User: The target is a bacterial CSD domain-containing protein.

Target sequence: MRENGTIKFFNHDRGFGFITPENGSKDVFVHITAFEQAGIGTPVEGAKISFVAEDDRRGRGKQAAQLELL

Starting minibinder: SEEILNKILLVSFYYVVKKVGKWLEKQVEKGEITEEEAEDAVEFIGEKFYNKIDDALSKLDFDKLGEILDEKNMKKEMEKLLKEYKKLKAQ

Structure prediction before any mutation:
Amino acid sequence: MRENGTIKFFNHDRGFGFITPENGSKDVFVHITAFEQAGIGTPVEGAKISFVAEDDRRGRGKQAAQLELL
Amino acid sequence: SEEILNKILLVSFYYVVKKVGKWLEKQVEKGEITEEEAEDAVEFIGEKFYNKIDDALSKLDFDKLGEILDEKNMKKEMEKLLKEYKKLKAQ
Repeated sequence: MRENGTIKFFNHDRGFGFITPENGSKDVFVHITAFEQAGIGTPVEGAKISFVAEDDRRGRGKQAAQLELL
Repeated sequence: SEEILNKILLVSFYYVVKKVGKWLEKQVEKGEITEEEAEDAVEFIGEKFYNKIDDALSKLDFDKLGEILDEKNMKKEMEKLLKEYKKLKAQ
């Protein structure tokens, strides 16, 4: 299921950050590779973004994937 | 205001990531984990701390925030979370 949210924080040195979903649910972790795989480049904090929250196969919870800038 | 609380969250979290990263570098030097594992672990441990800080701020519980950021408490929590990380990675 696709969700919309806002990039809240991104630590470029460590390559991860968080997206705040519009629906008010918990912030979703996002790794820089998700931006690379989507071909949208370096994340801009405050950008509106569409994503799918996918399970991390390592059991660490959900990560944002299939990113599209809005 | 929500804007001020978000800034406190981001500043606190930036501090946490820096401290966690330095602590994990020491674990690499000791041979406890590899450099690659340390980079992965900083994400795992960082996310856990992010959620704790965000929860405390959502309740306006600044005493709890202070407890989370206390160096002795942070070290104890990092040790616990690294053990959890190792268990999850071994699965």

All structures and binding effects here are a prediction model's presumably reasonable estimates, and none is a measurement.

What does N51Y do in the binder?

Advisor: N51Y is predicted to boost binding greatly, and this design becomes the incumbent. Asn51, on helix 2, has no steady contact with the target. Tyr51 lies against the target's Phe18, Lys26 and Asp27 and hydrogen-bonds to the backbone of Asp27. The larger ring probably bridges a gap that asparagine leaves open, covering an exposed aromatic surface.

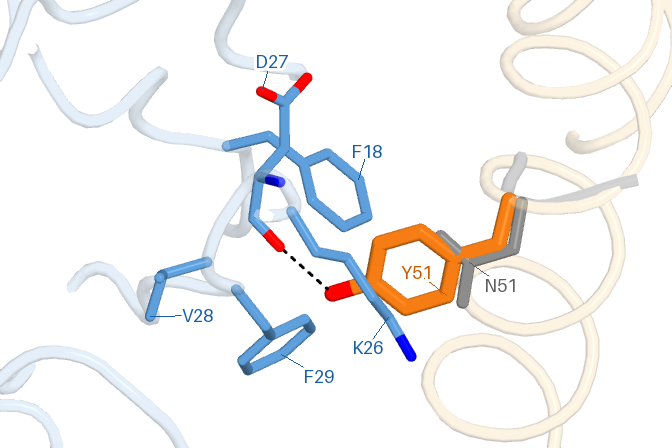
N51Y with target Phe18, Lys26, Asp27, Val28 and Phe29; the old side chain is gray, the new one orange and the target's residues blue. Dashes in these pictures mark polar contacts in a single prediction; the text counts only contacts that most of the models share.

User: What about L88Q, on helix 4?

Advisor: It ranks worse than the incumbent, so Leu88 stays. Leucine and glutamine both only graze the target's Arg58, Gly59 and Arg60, so the contacts do not explain the drop.

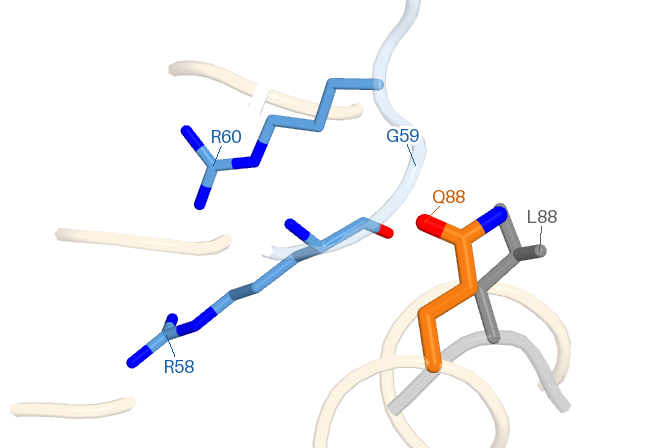
L88Q beside target Arg58, Gly59 and Arg60.

User: How does D40F fare?

Advisor: This design is expected to be a weaker binder and is set aside. Asp40, on helix 2, forms a salt bridge and a backbone hydrogen bond with Arg60 in a target loop, whereas Phe40 hardly reaches that arginine. The neutral ring apparently offers too little to replace the charge pairing.

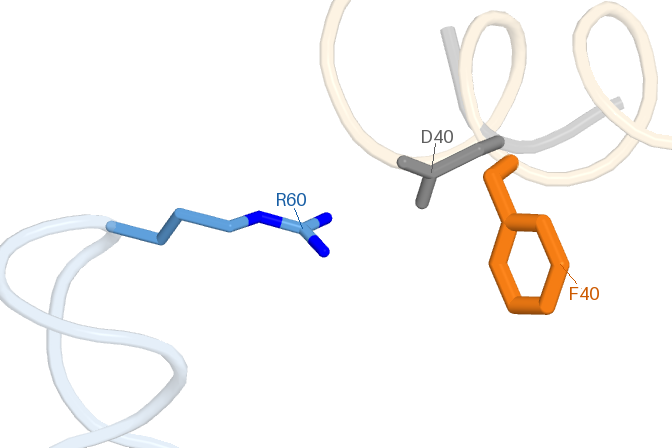
D40F beside target Arg60.

User: And E43F, a turn further along the helix?

Advisor: E43F is predicted to be severely damaging, and Glu43 is kept. The glutamate rests against the target's Phe16 and Phe29 and hydrogen-bonds to its His31. Phe43 touches all three but cannot make that bond. The loss of the polar link, perhaps together with an awkward fit for the rigid ring, seems to outweigh any aromatic contact gained.

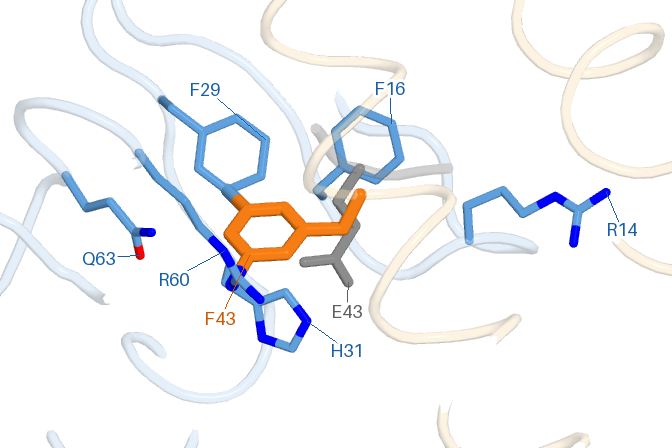
E43F with target Arg14, Phe16, Phe29, His31, Arg60 and Gln63.

User: What happens with F44S?

Advisor: It is predicted to diminish binding, so the incumbent stands. Phe44, on helix 2, lies against the target's Arg60, which the small serine only brushes. The binder's Glu43 gains a salt bridge to Arg60, but that apparently does not make up for losing a broad surface against the arginine.

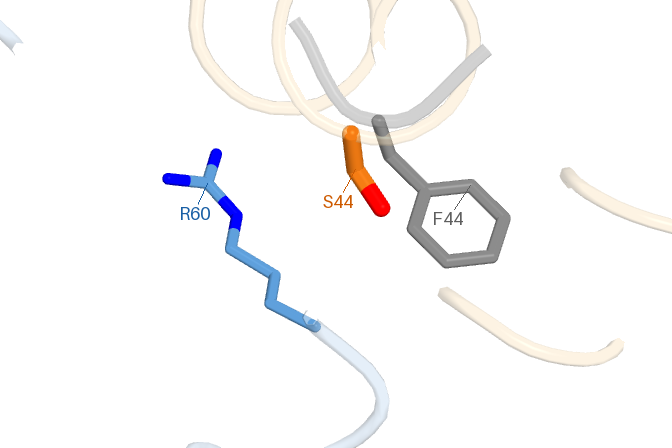
F44S next to target Arg60.

User: And F44W at the same position?

Advisor: F44W ranks worse and is dropped. Tryptophan leans on the target's Arg60 as phenylalanine does, so the contacts give no clear cause. The bulkier double ring may fit the available space less comfortably.

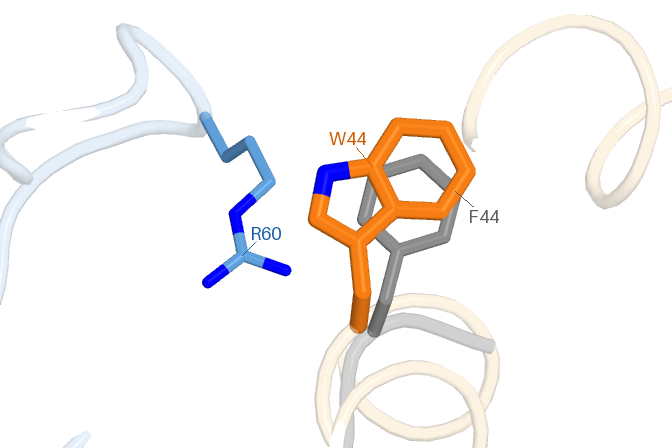
F44W next to target Arg60.

User: How does E43N compare with the incumbent?

Advisor: It ranks about the same, and Glu43 remains. Like glutamate, Asn43 sits against the target's Phe16 and Phe29 and hydrogen-bonds to its His31. Taken with E43F, this suggests that a polar partner for the histidine matters more here than a negative charge.

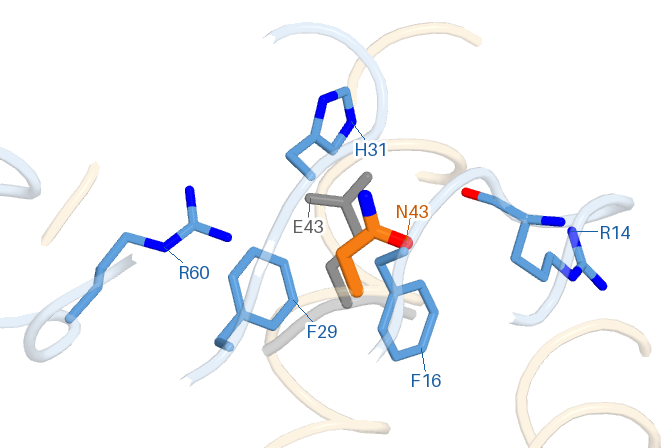
E43N with target Arg14, Phe16, Phe29, His31 and Arg60.

User: What does F13M do on helix 1?

Advisor: The design is expected to be a stronger binder and takes over as incumbent, carrying N51Y+F13M. The binder's Phe13 contacts the target's Phe9, Phe16 and Phe18, while Met13 contacts only Phe9. Elsewhere, however, binder Leu10 now reaches target Glu45, and binder Tyr50 reaches target Phe9. Flexible methionine may let the neighboring side chains settle better than a rigid ring does, so a residue's own contacts can be a poor guide to its value.

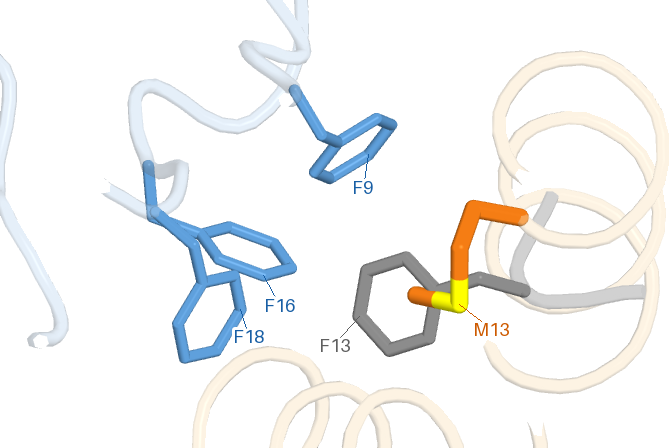
F13M with target Phe9, Phe16 and Phe18.

User: What is the effect of L9P?

Advisor: This substitution is predicted to be damaging and is not carried forward. Both Leu9 and Pro9 touch the target's Lys8, though binder Tyr50 loses its contact with target Phe9. Proline lacks the backbone amide hydrogen that a helix uses for bonding, so a disturbance of helix 1 is a plausible cause.

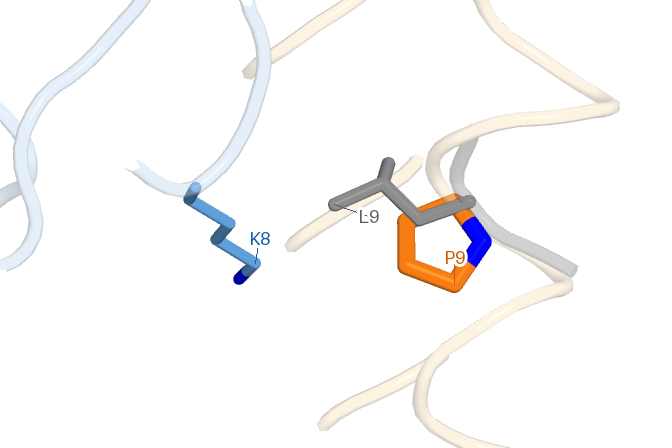
L9P beside target Lys8.

User: And L9Q?

Advisor: L9Q is predicted to be tolerated, with no real change in rank, so Leu9 stays. Glutamine exchanges leucine's nonpolar contact with target Lys8 for a hydrogen bond. The contact between binder Tyr50 and target Phe9 disappears here too, which makes it an unlikely explanation for the proline result. This position seems to accept either polar or nonpolar residues that suit a helix.

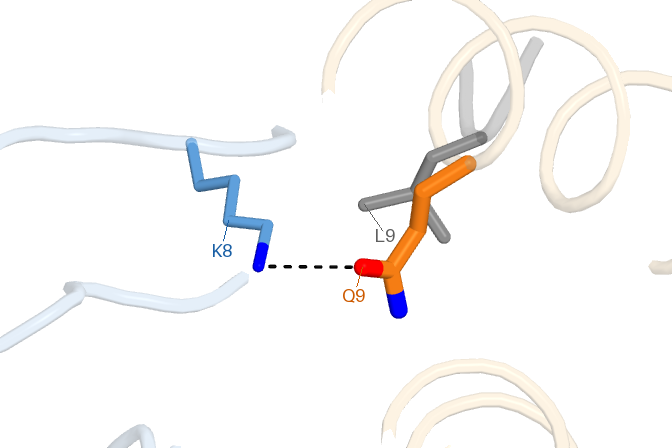
L9Q beside target Lys8.

User: Where does F44Y rank?

Advisor: About level with the incumbent, which keeps Phe44. Tyrosine preserves the contact with the target's Arg60, and its hydroxyl brings no evident benefit. Since serine and tryptophan both rank worse, a single aromatic ring appears to be the best size among those tried.

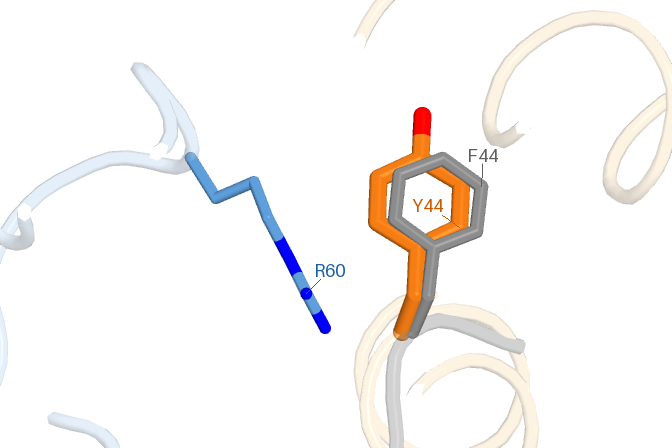
F44Y next to target Arg60.

User: What about Y50I, on helix 2?

Advisor: Y50I is predicted to diminish binding sharply and is rejected. Tyr50 nestles against the target's Phe9, Phe18 and Asp27 and hydrogen-bonds to Asp27. With isoleucine, the binder cannot be placed reliably on the target, so its new contacts are unknown. A short, branched side chain probably cannot supply either the ring's reach or the hydroxyl's bond.

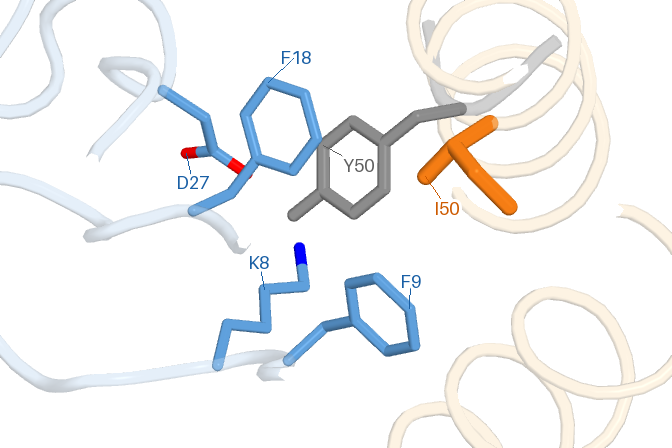
Y50I, laid onto the earlier design's pose, with target Lys8, Phe9, Phe18 and Asp27.

User: How does D54F turn out?

Advisor: It ranks worse, leaving Asp54 in place. This helix 2 aspartate forms a salt bridge with the target's Lys8 but also sits near the like-charged target Asp27. Phe54 removes both the attraction and the repulsion, and only skims Asp27. Binder Asn6 gains a hydrogen bond to target Lys8, while binder Tyr50 loses touch with target Phe9. On balance, the salt bridge seems worth the nearby repulsion.

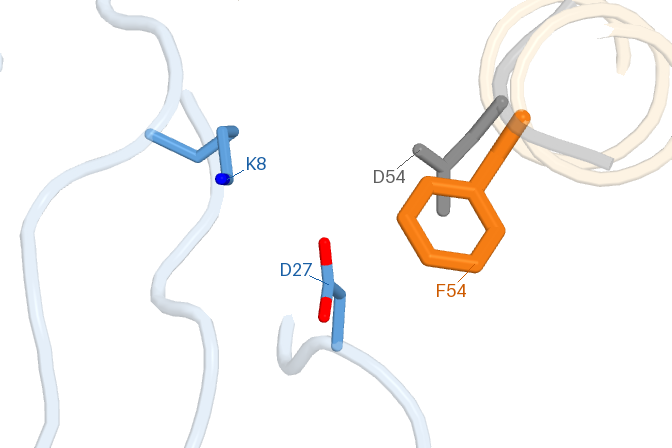
D54F with target Lys8 and Asp27.

User: What does Y51N do to the incumbent?

Advisor: The resulting design is expected to be a far weaker binder, so Tyr51 is retained. Restoring asparagine gives up the contacts with target Phe18 and Asp27, including the backbone hydrogen bond, and leaves only a glancing touch on target Lys26. Binder Tyr50 again loses target Phe9. The predicted benefit of Tyr51 therefore holds with Met13 present as well.

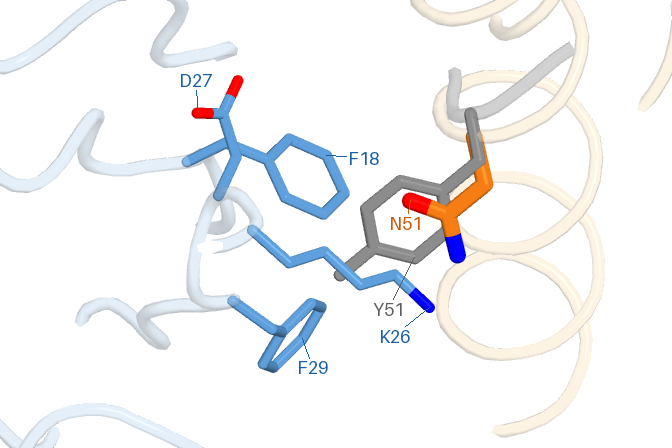
Y51N with target Phe18, Lys26, Asp27 and Phe29.

User: How about E39D?

Advisor: Predicted binding is essentially unchanged, and Glu39 stays. At this helix 2 position, either acid forms a salt bridge with Arg14 in a target loop. The long, flexible arginine can presumably accommodate the shorter aspartate.

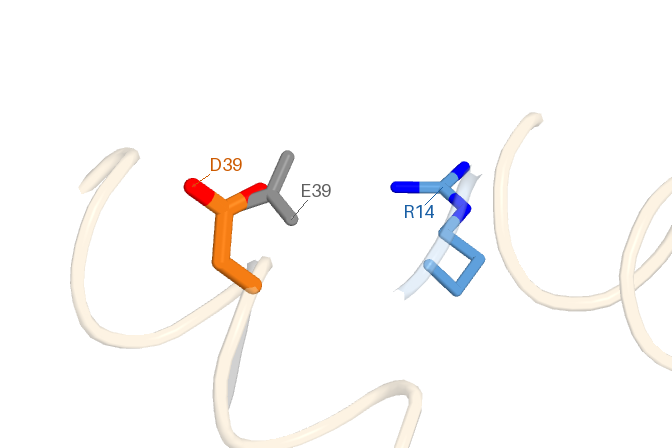
E39D beside target Arg14.

User: What happens with Y51F?

Advisor: It ranks about the same, so the incumbent keeps Tyr51. Phe51 still lies against the target's Phe18, Lys26 and Asp27, but has no hydroxyl to bond with the Asp27 backbone. Compared with the asparagine result, this suggests that the ring provides most of the benefit and the hydrogen bond adds little.

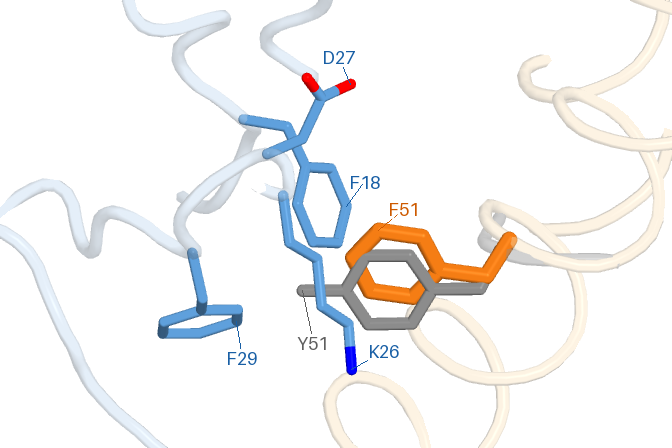
Y51F with target Phe18, Lys26, Asp27 and Phe29.

User: And Y14N, on helix 1?

Advisor: Y14N is predicted to be advantageous and joins N51Y+F13M in a new incumbent. The binder's Tyr14 makes no lasting contact with the target, whereas Asn14 hydrogen-bonds to the target's Asn11. A compact amide can both donate and accept hydrogen bonds, and it probably meets this partner at a distance that the long tyrosine cannot match.

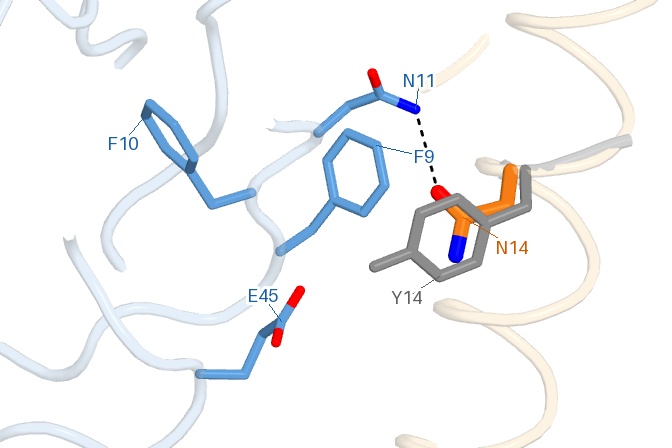
Y14N with target Phe9, Phe10, Asn11 and Glu45.

User: How does Y50Q fare?

Advisor: It ranks far worse, and Tyr50 stays. In this incumbent the tyrosine contacts the target's Phe18 and Asp27 and hydrogen-bonds to the latter. The glutamine design yields no trustworthy bound arrangement from which to read contacts. Neither polar glutamine nor nonpolar isoleucine replaces tyrosine, which points to a need for the ring, although no design tests the hydroxyl separately.

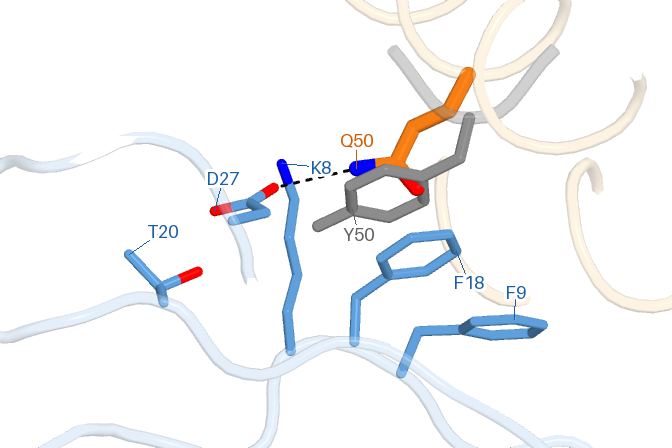
Y50Q with target Lys8, Phe9, Phe18, Thr20 and Asp27.

User: Which design ranks best overall?

Advisor: The one carrying F13M+Y14N+N51Y. It ranks far better than the starting design, and its interface is predicted with confidence.

Its sequence: SEEILNKILLVSMNYVVKKVGKWLEKQVEKGEITEEEAEDAVEFIGEKFYYKIDDALSKLDFDKLGEILDEKNMKKEMEKLLKEYKKLKAQ

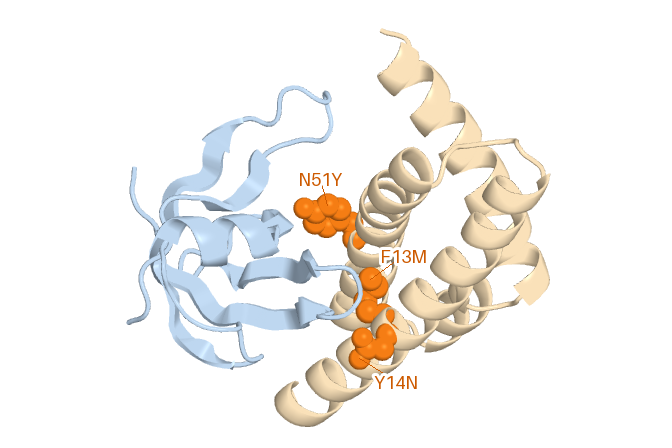
The whole final complex, with the target pale blue, the binder pale orange and the side chains changed by F13M+Y14N+N51Y as orange spheres.

User: What does this target want from a binder?

Advisor: Above all, the predictions favor aromatic rings at binder positions 50 and 51, on helix 2, against the target's Phe18 and Asp27. Tyrosine is the best of those tried at 50, while tyrosine or phenylalanine serves at 51. Position 43 favors a polar residue, glutamate or asparagine, that can rest on target Phe16 and Phe29 while bonding to His31. Binder Glu47 also covers target Phe18 and Phe29, though no substitution tests it.

Around this center, the predictions favor acids facing the target's basic residues: glutamate or aspartate at 39 for Arg14, aspartate at 40 for Arg58 and Arg60, and aspartate at 54 for Lys8. Phenylalanine or tyrosine at binder position 44 suits target Arg60. On helix 1, they favor flexible methionine at 13 against target Phe9 and compact asparagine at 14 opposite target Asn11, with leucine or glutamine acceptable at 9.

The largest predicted penalties come from removing the ring at binder position 50 or 51, or putting phenylalanine at 43. The predictions also argue against phenylalanine in place of the acids at 40 and 54, serine or tryptophan at 44, proline at 9 and glutamine at 88. Although the target's face is rich in phenylalanines, they favor rings only at particular positions, with polar and charged partners preserved around them.